# Fitting a minibinder to a helical face of dTDP-glucose 4,6-dehydratase

The chemical problem at this site is how to cover a nonpolar surface while accommodating the polar groups around it. The target, dTDP-glucose 4,6-dehydratase from Pseudomonadota, presents helices lined with aliphatic and aromatic side chains, bordered by histidines, charged residues and a loop. A 91-residue minibinder meets them with helix 3, helix 4 and the connecting loop.

All structures here are computed, and each change in binding is a model's prediction for that variant, not a measurement.

Target: MILVTGGAGFIGANFVHDWLAAGDEPAVNLDKLTYAGNLGNLEGLADDARHEFVRGDIGDRALVESLLARHRPRAIVNFAAESHVDRSIHGPAEFIATNVVGTFTLLDATRAWWAQLPAPERDAFRFLHVSTDEVYGSLGPDDPAFSETTPYAPNSPYSASKAGSDHLVRAYHHTYGLPVLTTNCSNNYGPRQFPEKLIPLMIVNALAGKPLPVYGDGRNVRDWLYVGDHCTAIRTVLAGGRPGETYNVGGNAEMKNLDVVHTLCAILGELVPGRDYAAQITYVKDRPGHDRRYAIDARKIRRELAWSPAETFATGMRRTVRWYLDHARWLDAVTSGEYQKWISLNYQGA

Starting binder: HKSFSDRLIEEMEEIFKDSENDEELVARLFELLEKALKEVEDDDDDDDDDEDIEYLARAFLKFLKLAANIPGARRIFKAFLKFFKDFLKSS

This is the structural model for those sequences.
């Protein structure tokens, strides 16, 4: 059995669903259940005896110790990161620092318990930490894509907190021999992504007949990783990754934002005909800023573990749009006044 | 002319370099961070840098309390110092 932390969030919930669909191994799911960890993401799992949900915080050492003692997981998959929910009146520094202390608490409770395991179980155990390519920084036009050897240079308080968590994970391996694995992923998309993000926002606006805003000429380029492919990459790294190693995960889908929007419009035209969705595209004046470039080199995971993404952007997007069409109640809940009210209360006009 | 945050980081780095054992390291970091919090709290200015330093110093103090008795914690404290530096630089 495995312990998943943050398993009610976007990526974590998709991982739990895919884990239980792909095999018989049970999962314990620990989530603080903030806004990003909406319980609706676990719909369909309530009747699955192989899934146990525990509402709690990875920073609660006594809780983590009790779960480890009771369940004796062969692996931990850590998706837990504080999202936007606790950015109340105290500012982002306290929120982000709490994430790092929370990851430390999880790591040290795990180390103390792991060290007492019998040798076969101790040697088989894995701690997989899910991180982001944003820890590497940003790229100039001619810079090589981020590799696993690119020095960390985070440019935002959020990515700095993720880098801090990564540093702690690495330090626990080098100091105590804890068998850790880290994944650094590109920009995720897919089912259960909340509509403050580009792709689900565009789906919502397209279906509502609202403008699809594209800044400037739409030249921004990102690598897009279908969340299902991210989940298979995580399973692949968990099964075959070398302890102490970091594996970049990419979708092999570098796309201009305008091309993303056109692909979305074409798919909606096929699945929900009767409207010219591309006519809703609205060019907004180019902002004074500039394009940021993210490109990820995922050759290590392909070479060492024979993993590559299964979806193209078109096939992954079609699966994504179909999911939103089939889950109108979920979408209504996250776009309703309750969502807007929660954002207002928690971000104080941000 | 170095900012308050730059001076704080330099003092922490000196403590890491000069401390003979983990108990001395923890005690000296604790004292430094409590002094830093007092200096920030005594300043009535709403400066964003002061707020960031206050929150980060409180987080590091909490981390020191949680980690005080862990053997080999020096490397763990260095990881937290890297986070502290990156966070202040990125804000």
């Amino acid at each position: 059995m495995i312990l998943v932390t943050g398993g009610a969030g976007f990526i974590g919930a998709n991982f739990v669903h895919d884990w239980l669909a792909a095999g018989d191994e049970p999962a314990v799911n620990l989530d603080k259940l903030t806004y990003a960890g909406n319980l609706g993401n676990l719909e369909g799992l309530a009747d699955d005896a192989r899934h146990e949900f525990v509402r709690g915080d990875i920073g609660d050492r006594a809780l983590v110790e009790s779960l480890l003692a009771r369940h004796r997981p062969r692996a931990i998959v850590n998706f837990a990161a504080e999202s936007h929910v606790d950015r109340s009146i105290h500012g982002p520094a306290e929120f982000i620092a709490t994430n790092v202390v929370g990851t430390f608490t999880l790591l040290d409770a795990t180390r103390a318990w792991w060290a007492q395991l019998p040798a076969p179980e101790r040697d088989a155990f894995r701690f997989l930490h899910v991180s982001t390519d944003e820890v590497y920084g940003s790229l100039g036009p001619d810079d090589p894509a981020f590799s696993e050897t690119t020095p960390y240079a985070p440019n935002s308080p959020y990515s700095a907190s993720k880098a801090g968590s990564d540093h702690l994970v690495r330090a626990y391996h080098h100091t105590y021999g804890l068998p850790v694995l880290t994944t650094n992923c590109s920009n995720n998309y897919g089912p259960r992504q909340f509509p403050e993000k580009l792709i689900p926002l565009m789906i919502v606006n397209a279906l509502a007949g609202k403008p699809l805003p594209v800044y400037g000429d739409g030249r921004n380029v990102r690598d897009w990783l279908y969340v299902g492919d991210h989940c298979t990459a995580i399973r692949t790294v968990l099964a075959g990754g070398r302890p102490g190693e970091t594996y970049n995960v990419g979708g092999n889908a570098e796309m201009k934002n305008l091309d993303v929007v056109h692909t979305l419009c074409a798919i909606l035209g096929e699945l929900v005909p009767g409207r010219d969705y591309a006519a809703q595209i609205t060019y907004v004046k180019d902002r004074p800023g500039h394009d940021r470039r993210y490109a990820i080199d995922a050759r290590k995971i392909r070479r060492e573990l024979a993993w590559s993404p299964a979806e193209t952007f078109a096939t992954g997007m079609r699966r994504t749009v179909r999911w939103y069409l089939d889950h109108a109640r979920w979408l209504d809940a996250v776009t309703s006044g309750e969502y807007q009210k929660w954002i207002s209360l928690n971000y104080q006009g941000a | 002319h170095k900012s308050f945050s730059d001076r704080l980081i330099e003092e922490m780095e000196e403590i890491f370099k000069d401390s003979e054992n983990d108990e001395e390291l923890v005690a000296r970091l604790f004292e430094l961070l409590e002094k830093a919090l007092k200096e920030v709290e005594d300043d009535d200015d709403d400066d964003d840098d002061d707020e960031d330093i206050e929150y980060l110093a409180r987080a590091f103090l909490k981390f020191l309390k949680l980690a005080a008795n862990i053997p080999g914690a020096r490397r763990i404290f260095k990881a937290f110092l890297k986070f502290f530096k990156d966070f202040l630089k990125s804000s």

Each trial edits the parent, meaning the best design so far.

## The core of helix 4

The first trial is F83Y. In the parent, binder F83 lies against target I96, A97, V100, A160, S161 and G164. With this edit, the complex is predicted to form less readily, and the parent stays.

The variant has no reliable docked arrangement, so there are no new contacts to inspect. Tyrosine adds only a hydroxyl, and my inference is that this largely nonpolar pocket has neither room nor a good hydrogen-bond partner for it.

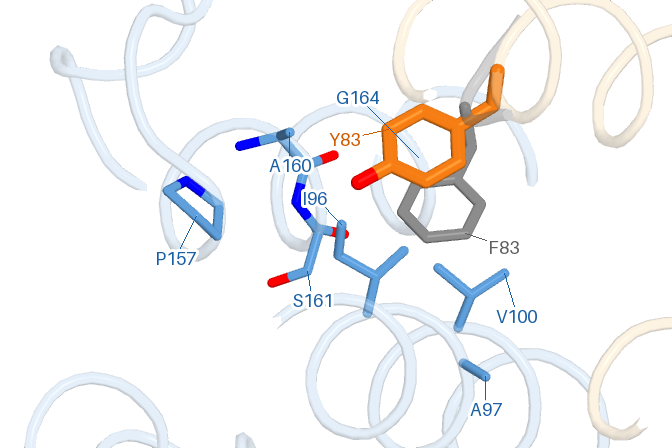
F83Y near target I96, V100, A160 and G164, with the old side chain gray, the new one orange and target residues blue. These views use one predicted model apiece and draw its polar contacts as dashes; only those that persist from model to model count as bonds in the text.

Next is I76M, earlier in the same helix, where the binder's isoleucine touches target F104, A171, Y172 and Y176. With I76M, the modelled association seems to deteriorate, so the edit is dropped.

Again the model cannot place the binder with confidence. Methionine is hydrophobic too, but longer, unbranched and more flexible, which may make it a poorer fit among these aromatic rings.

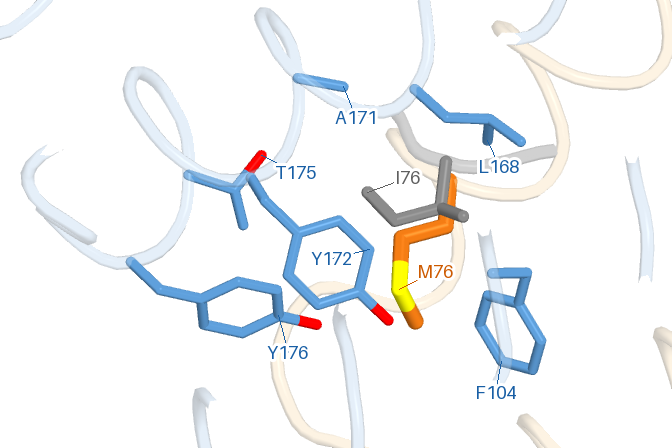
I76M beside target F104, A171, Y172 and Y176.

## Helix 3 and the aromatic cluster

K65S replaces a lysine in binder helix 3 that makes no consistent contact with the target. The edit seems to enhance predicted affinity by a large margin, and this variant becomes the parent.

The serine has no consistent target contact either, and elsewhere binder I76 loses touch with target A171. The contacts don't explain the gain. An indirect effect on the binder's fold or seating is possible, but that is a guess.

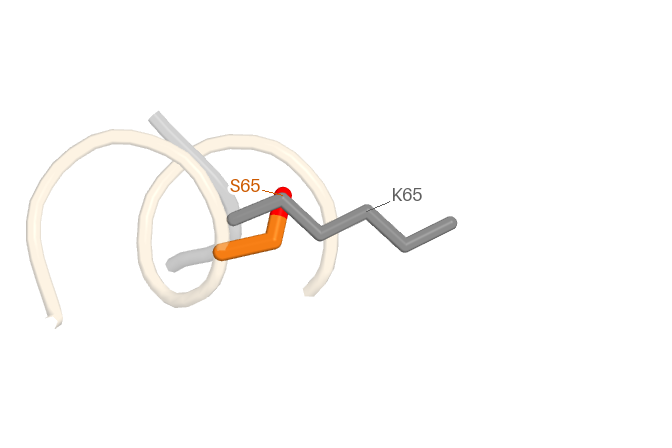
K65S, with no target residue close enough to be drawn.

I76L returns to the binder's isoleucine, which now rests against target F104, Y172 and Y176. Bottom line on I76L: improved binding in the prediction, so it is carried forward.

The leucine keeps both tyrosines, gives up F104 and reaches A171. Leucine generally suits a helix better than isoleucine does, and it is more compact than methionine. A branched side chain of this shape plausibly fits best, though the methionine was tried in an earlier parent.

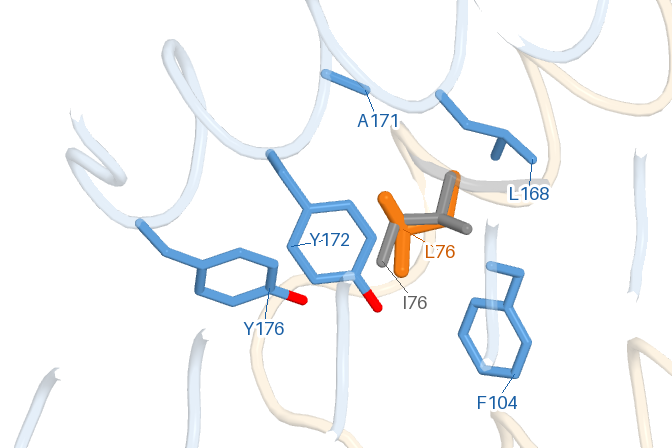
I76L among target F104, A171, Y172 and Y176.

The following trial pairs F63I with K82R. Binder F63 touches target F104 and L168, while binder K82 lies against target H167. The pair appears highly detrimental to predicted binding, and neither edit is kept.

I63 retains F104 but trades L168 for V101, and binder I70 loses its contact with F104. R82 stays against H167 and adds a hydrogen bond to it. I suspect that removing the ring loosens the cluster around F104, but the two edits cannot be judged separately. An extra hydrogen bond evidently doesn't guarantee a better prediction.

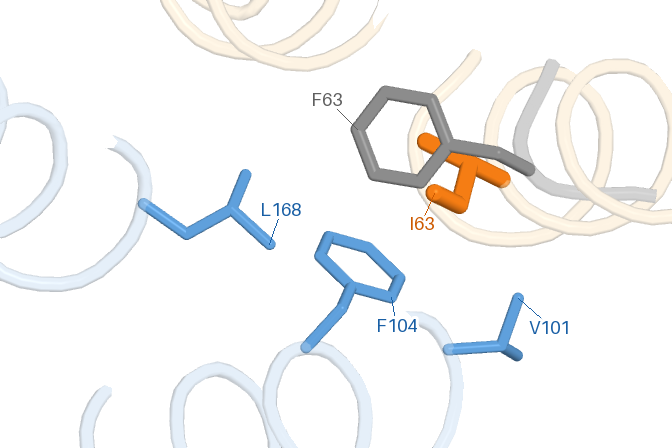
F63I next to target V101, F104 and L168.

## The connecting loop and the H167 edge

I70L and D86E come together. Binder I70, in the loop, touches target F104 and Y176, and binder D86, in helix 4, touches target P154. With this pair, computed binding improves, and both edits enter the parent.

L70 keeps F104 and exchanges Y176 for D108. E86 keeps P154 while also reaching H167 and hydrogen-bonding to it. Glutamate's extra methylene probably supplies the reach that aspartate lacks. That is an appealing explanation, but the gain could come from either edit or both.

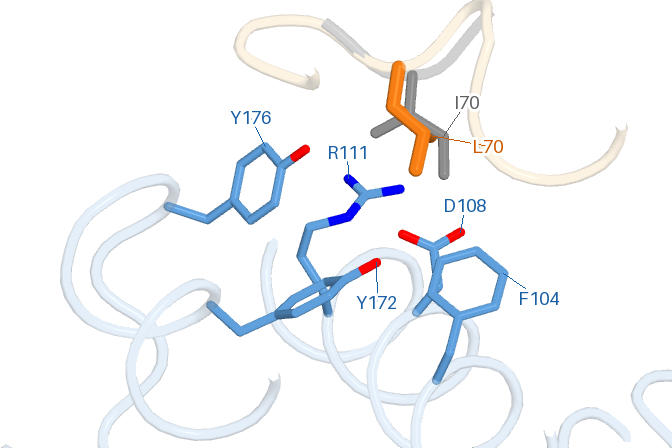
I70L near target F104, D108 and Y176.

E86I then replaces that binder glutamate, with its contact to target P154 and hydrogen bond to H167. If the binder undergoes E86I, its complex is expected to form far less readily. The parent keeps E86.

No dependable binding mode emerges. Isoleucine cannot hydrogen-bond through its side chain, and it puts branched hydrocarbon at a partly polar edge. This suggests that the position needs polarity as well as reach, although it doesn't tell us how much D86E contributed earlier.

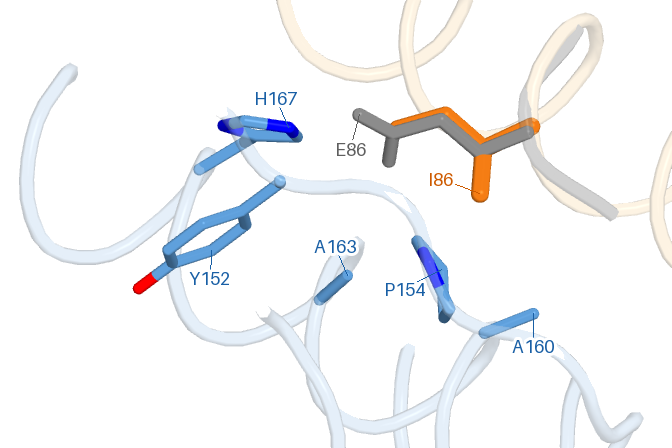
E86I near target Y152, P154 and H167.

Another trial combines F83A and E86Q. Binder F83 currently contacts target I96, V100, A160, S161 and G164, and E86 bridges P154 and H167. With these edits, the predicted association seems to deteriorate sharply, and both are discarded.

A83 only grazes G164 and H167, whereas Q86 preserves the P154 contact and the H167 hydrogen bond. Elsewhere, binder R75 gains packing against target T175, and binder S90 loses its hydrogen bond to the backbone of target S156. The emptied pocket is the likelier culprit, but losing the charge at position 86 may matter too.

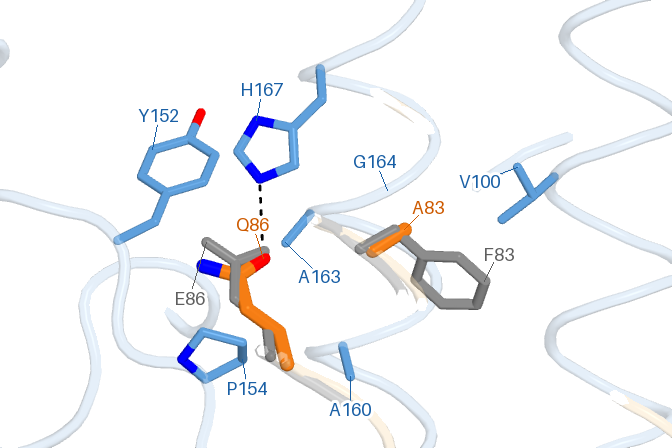
F83A and E86Q near target V100, P154, G164 and H167.

## Around F104 and the S156 loop

F63Y is paired with G72L. Binder F63 sits against target F104 and L168, and binder G72, in the loop, just brushes target T175 and Y176. Together they seem to diminish modelled affinity greatly, so the parent is unchanged.

The model finds no convincing placement for this variant. The hydroxyl may be unwelcome among nonpolar neighbours, or the loop may need glycine's small size and backbone freedom. This trial cannot distinguish the two.

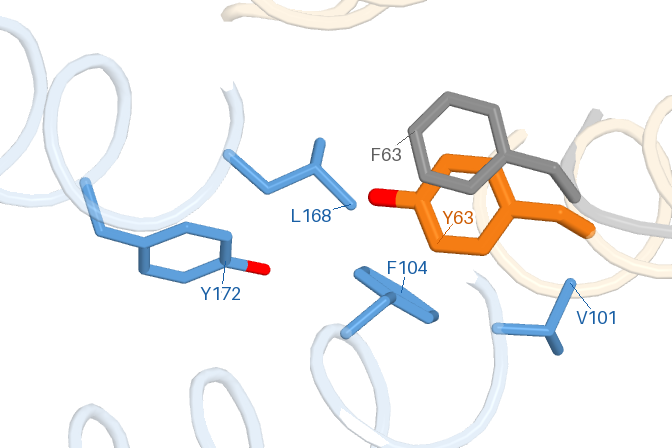
F63Y near target V101, F104, L168 and Y172, with the variant laid onto the earlier design's pose.

S90A edits the end of binder helix 4, where the serine touches target N155 and S156 and hydrogen-bonds to the S156 backbone. Bottom line on S90A: predicted binding is essentially unaffected, and the parent retains its serine.

Alanine keeps both packing contacts without the hydrogen bond. At an edge like this, water can probably satisfy the backbone about as well as the serine does.

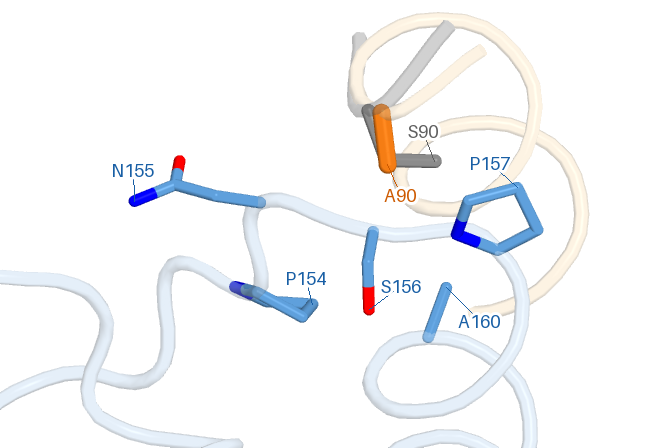
S90A beside target N155, S156 and P157.

## The binder's phenylalanines

Now F63Y comes with F83M. Binder F63 contacts target F104 and L168, while binder F83 occupies the pocket formed by target I96, V100, A160, S161 and G164. The combination appears strongly detrimental to computed binding and is set aside.

Y63 retains both neighbours. M83 keeps I96, V100 and G164 but loses A160 and S161. Binder F87 picks up target P92, and the S90 hydrogen bond disappears. Incomplete filling of the pocket would fit the result with alanine at 83, though the tyrosine could share the blame.

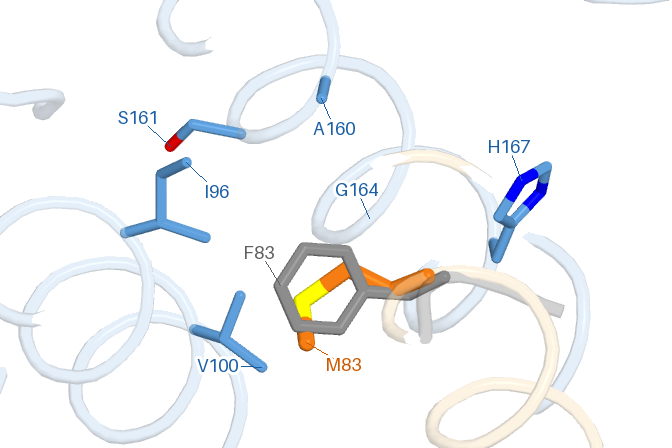
F83M near target I96, V100, A160, S161 and G164.

F87M changes the binder ring one helical turn beyond F83, which lies on target I96, P157 and A160. With F87M, binding is predicted to weaken, so the phenylalanine stays.

Methionine keeps those neighbours and adds A93, while binder S90 again loses its hydrogen bond. Given the S90A result, that loss is unlikely to be the main cause. More plausibly, a rigid, flat ring covers this patch better than a flexible chain, even one with a longer reach.

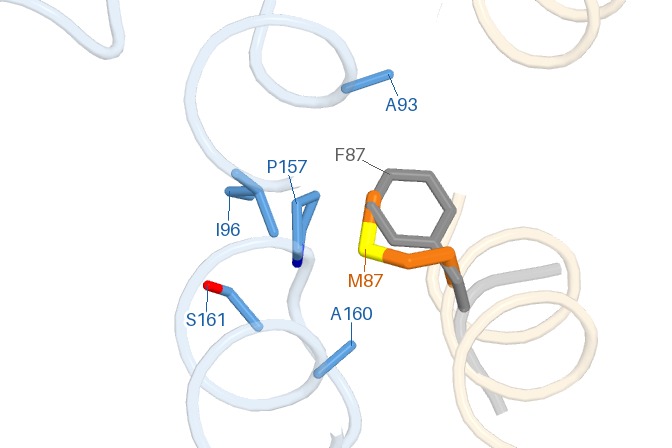
F87M near target A93, I96, P157 and A160.

F63Y is also tried with L66A. Both original binder residues touch target F104, and F63 touches L168 as well. If the binder takes both edits, the modelled complex forms much less readily, and neither is adopted.

The docking is too uncertain to yield contacts. Alanine likely leaves F104 less covered, while tyrosine brings a polar group close by. Every variant containing F63Y fares much worse in the predictions, which makes it suspect, but it is never tested alone.

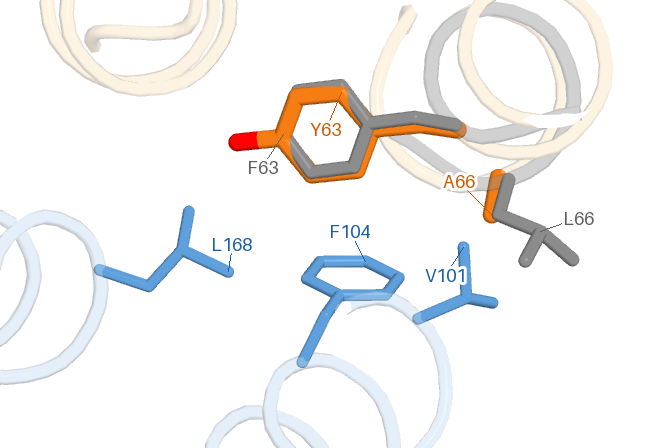
F63Y and L66A near target V101, F104 and L168.

## What this target wants

The best design overall carries K65S, I70L, I76L and D86E. Its predicted binding is far better than that of the starting binder, and its interface is modelled with confidence.

Final binder: HKSFSDRLIEEMEEIFKDSENDEELVARLFELLEKALKEVEDDDDDDDDDEDIEYLARAFLKFLSLAANLPGARRLFKAFLKFFKEFLKSS

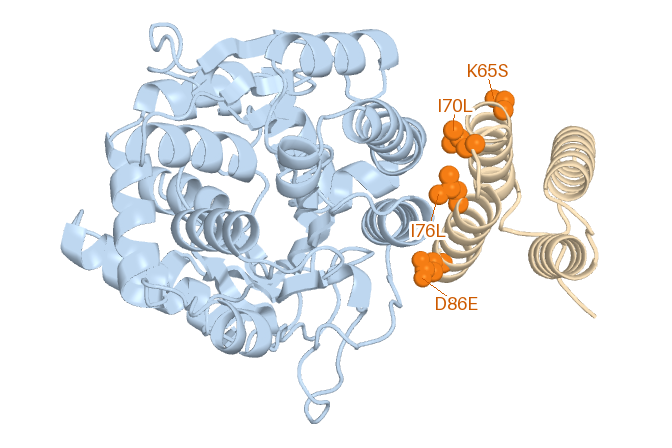
The whole final complex, with the target pale blue, the binder pale orange and side chains that differ from the start shown as orange spheres.

The predictions favor a hydrophobic core with carefully matched shapes. On the binder, that means phenylalanine at 83 for the pocket around target V100 and G164, phenylalanine at 87 over target P157, and leucine at 76 against target Y172 and Y176. Binder F63, L66, A67 and L70 cover target F104, although none is tested individually.

At the edges, the predictions favor glutamate at binder position 86, within hydrogen-bonding reach of target H167. Binder R75 and the P71 backbone hydrogen-bond to target T175 and Y176, respectively, but remain untested. Binder position 90 accepts serine or alanine, and serine is strongly favored over lysine at 65 for reasons the contacts don't reveal.

On the same predictions, avoid tyrosine at 83, methionine at 76 or 87, and isoleucine at 86. Shrinking F83 or replacing F63 also looks risky, though that evidence comes only from paired edits.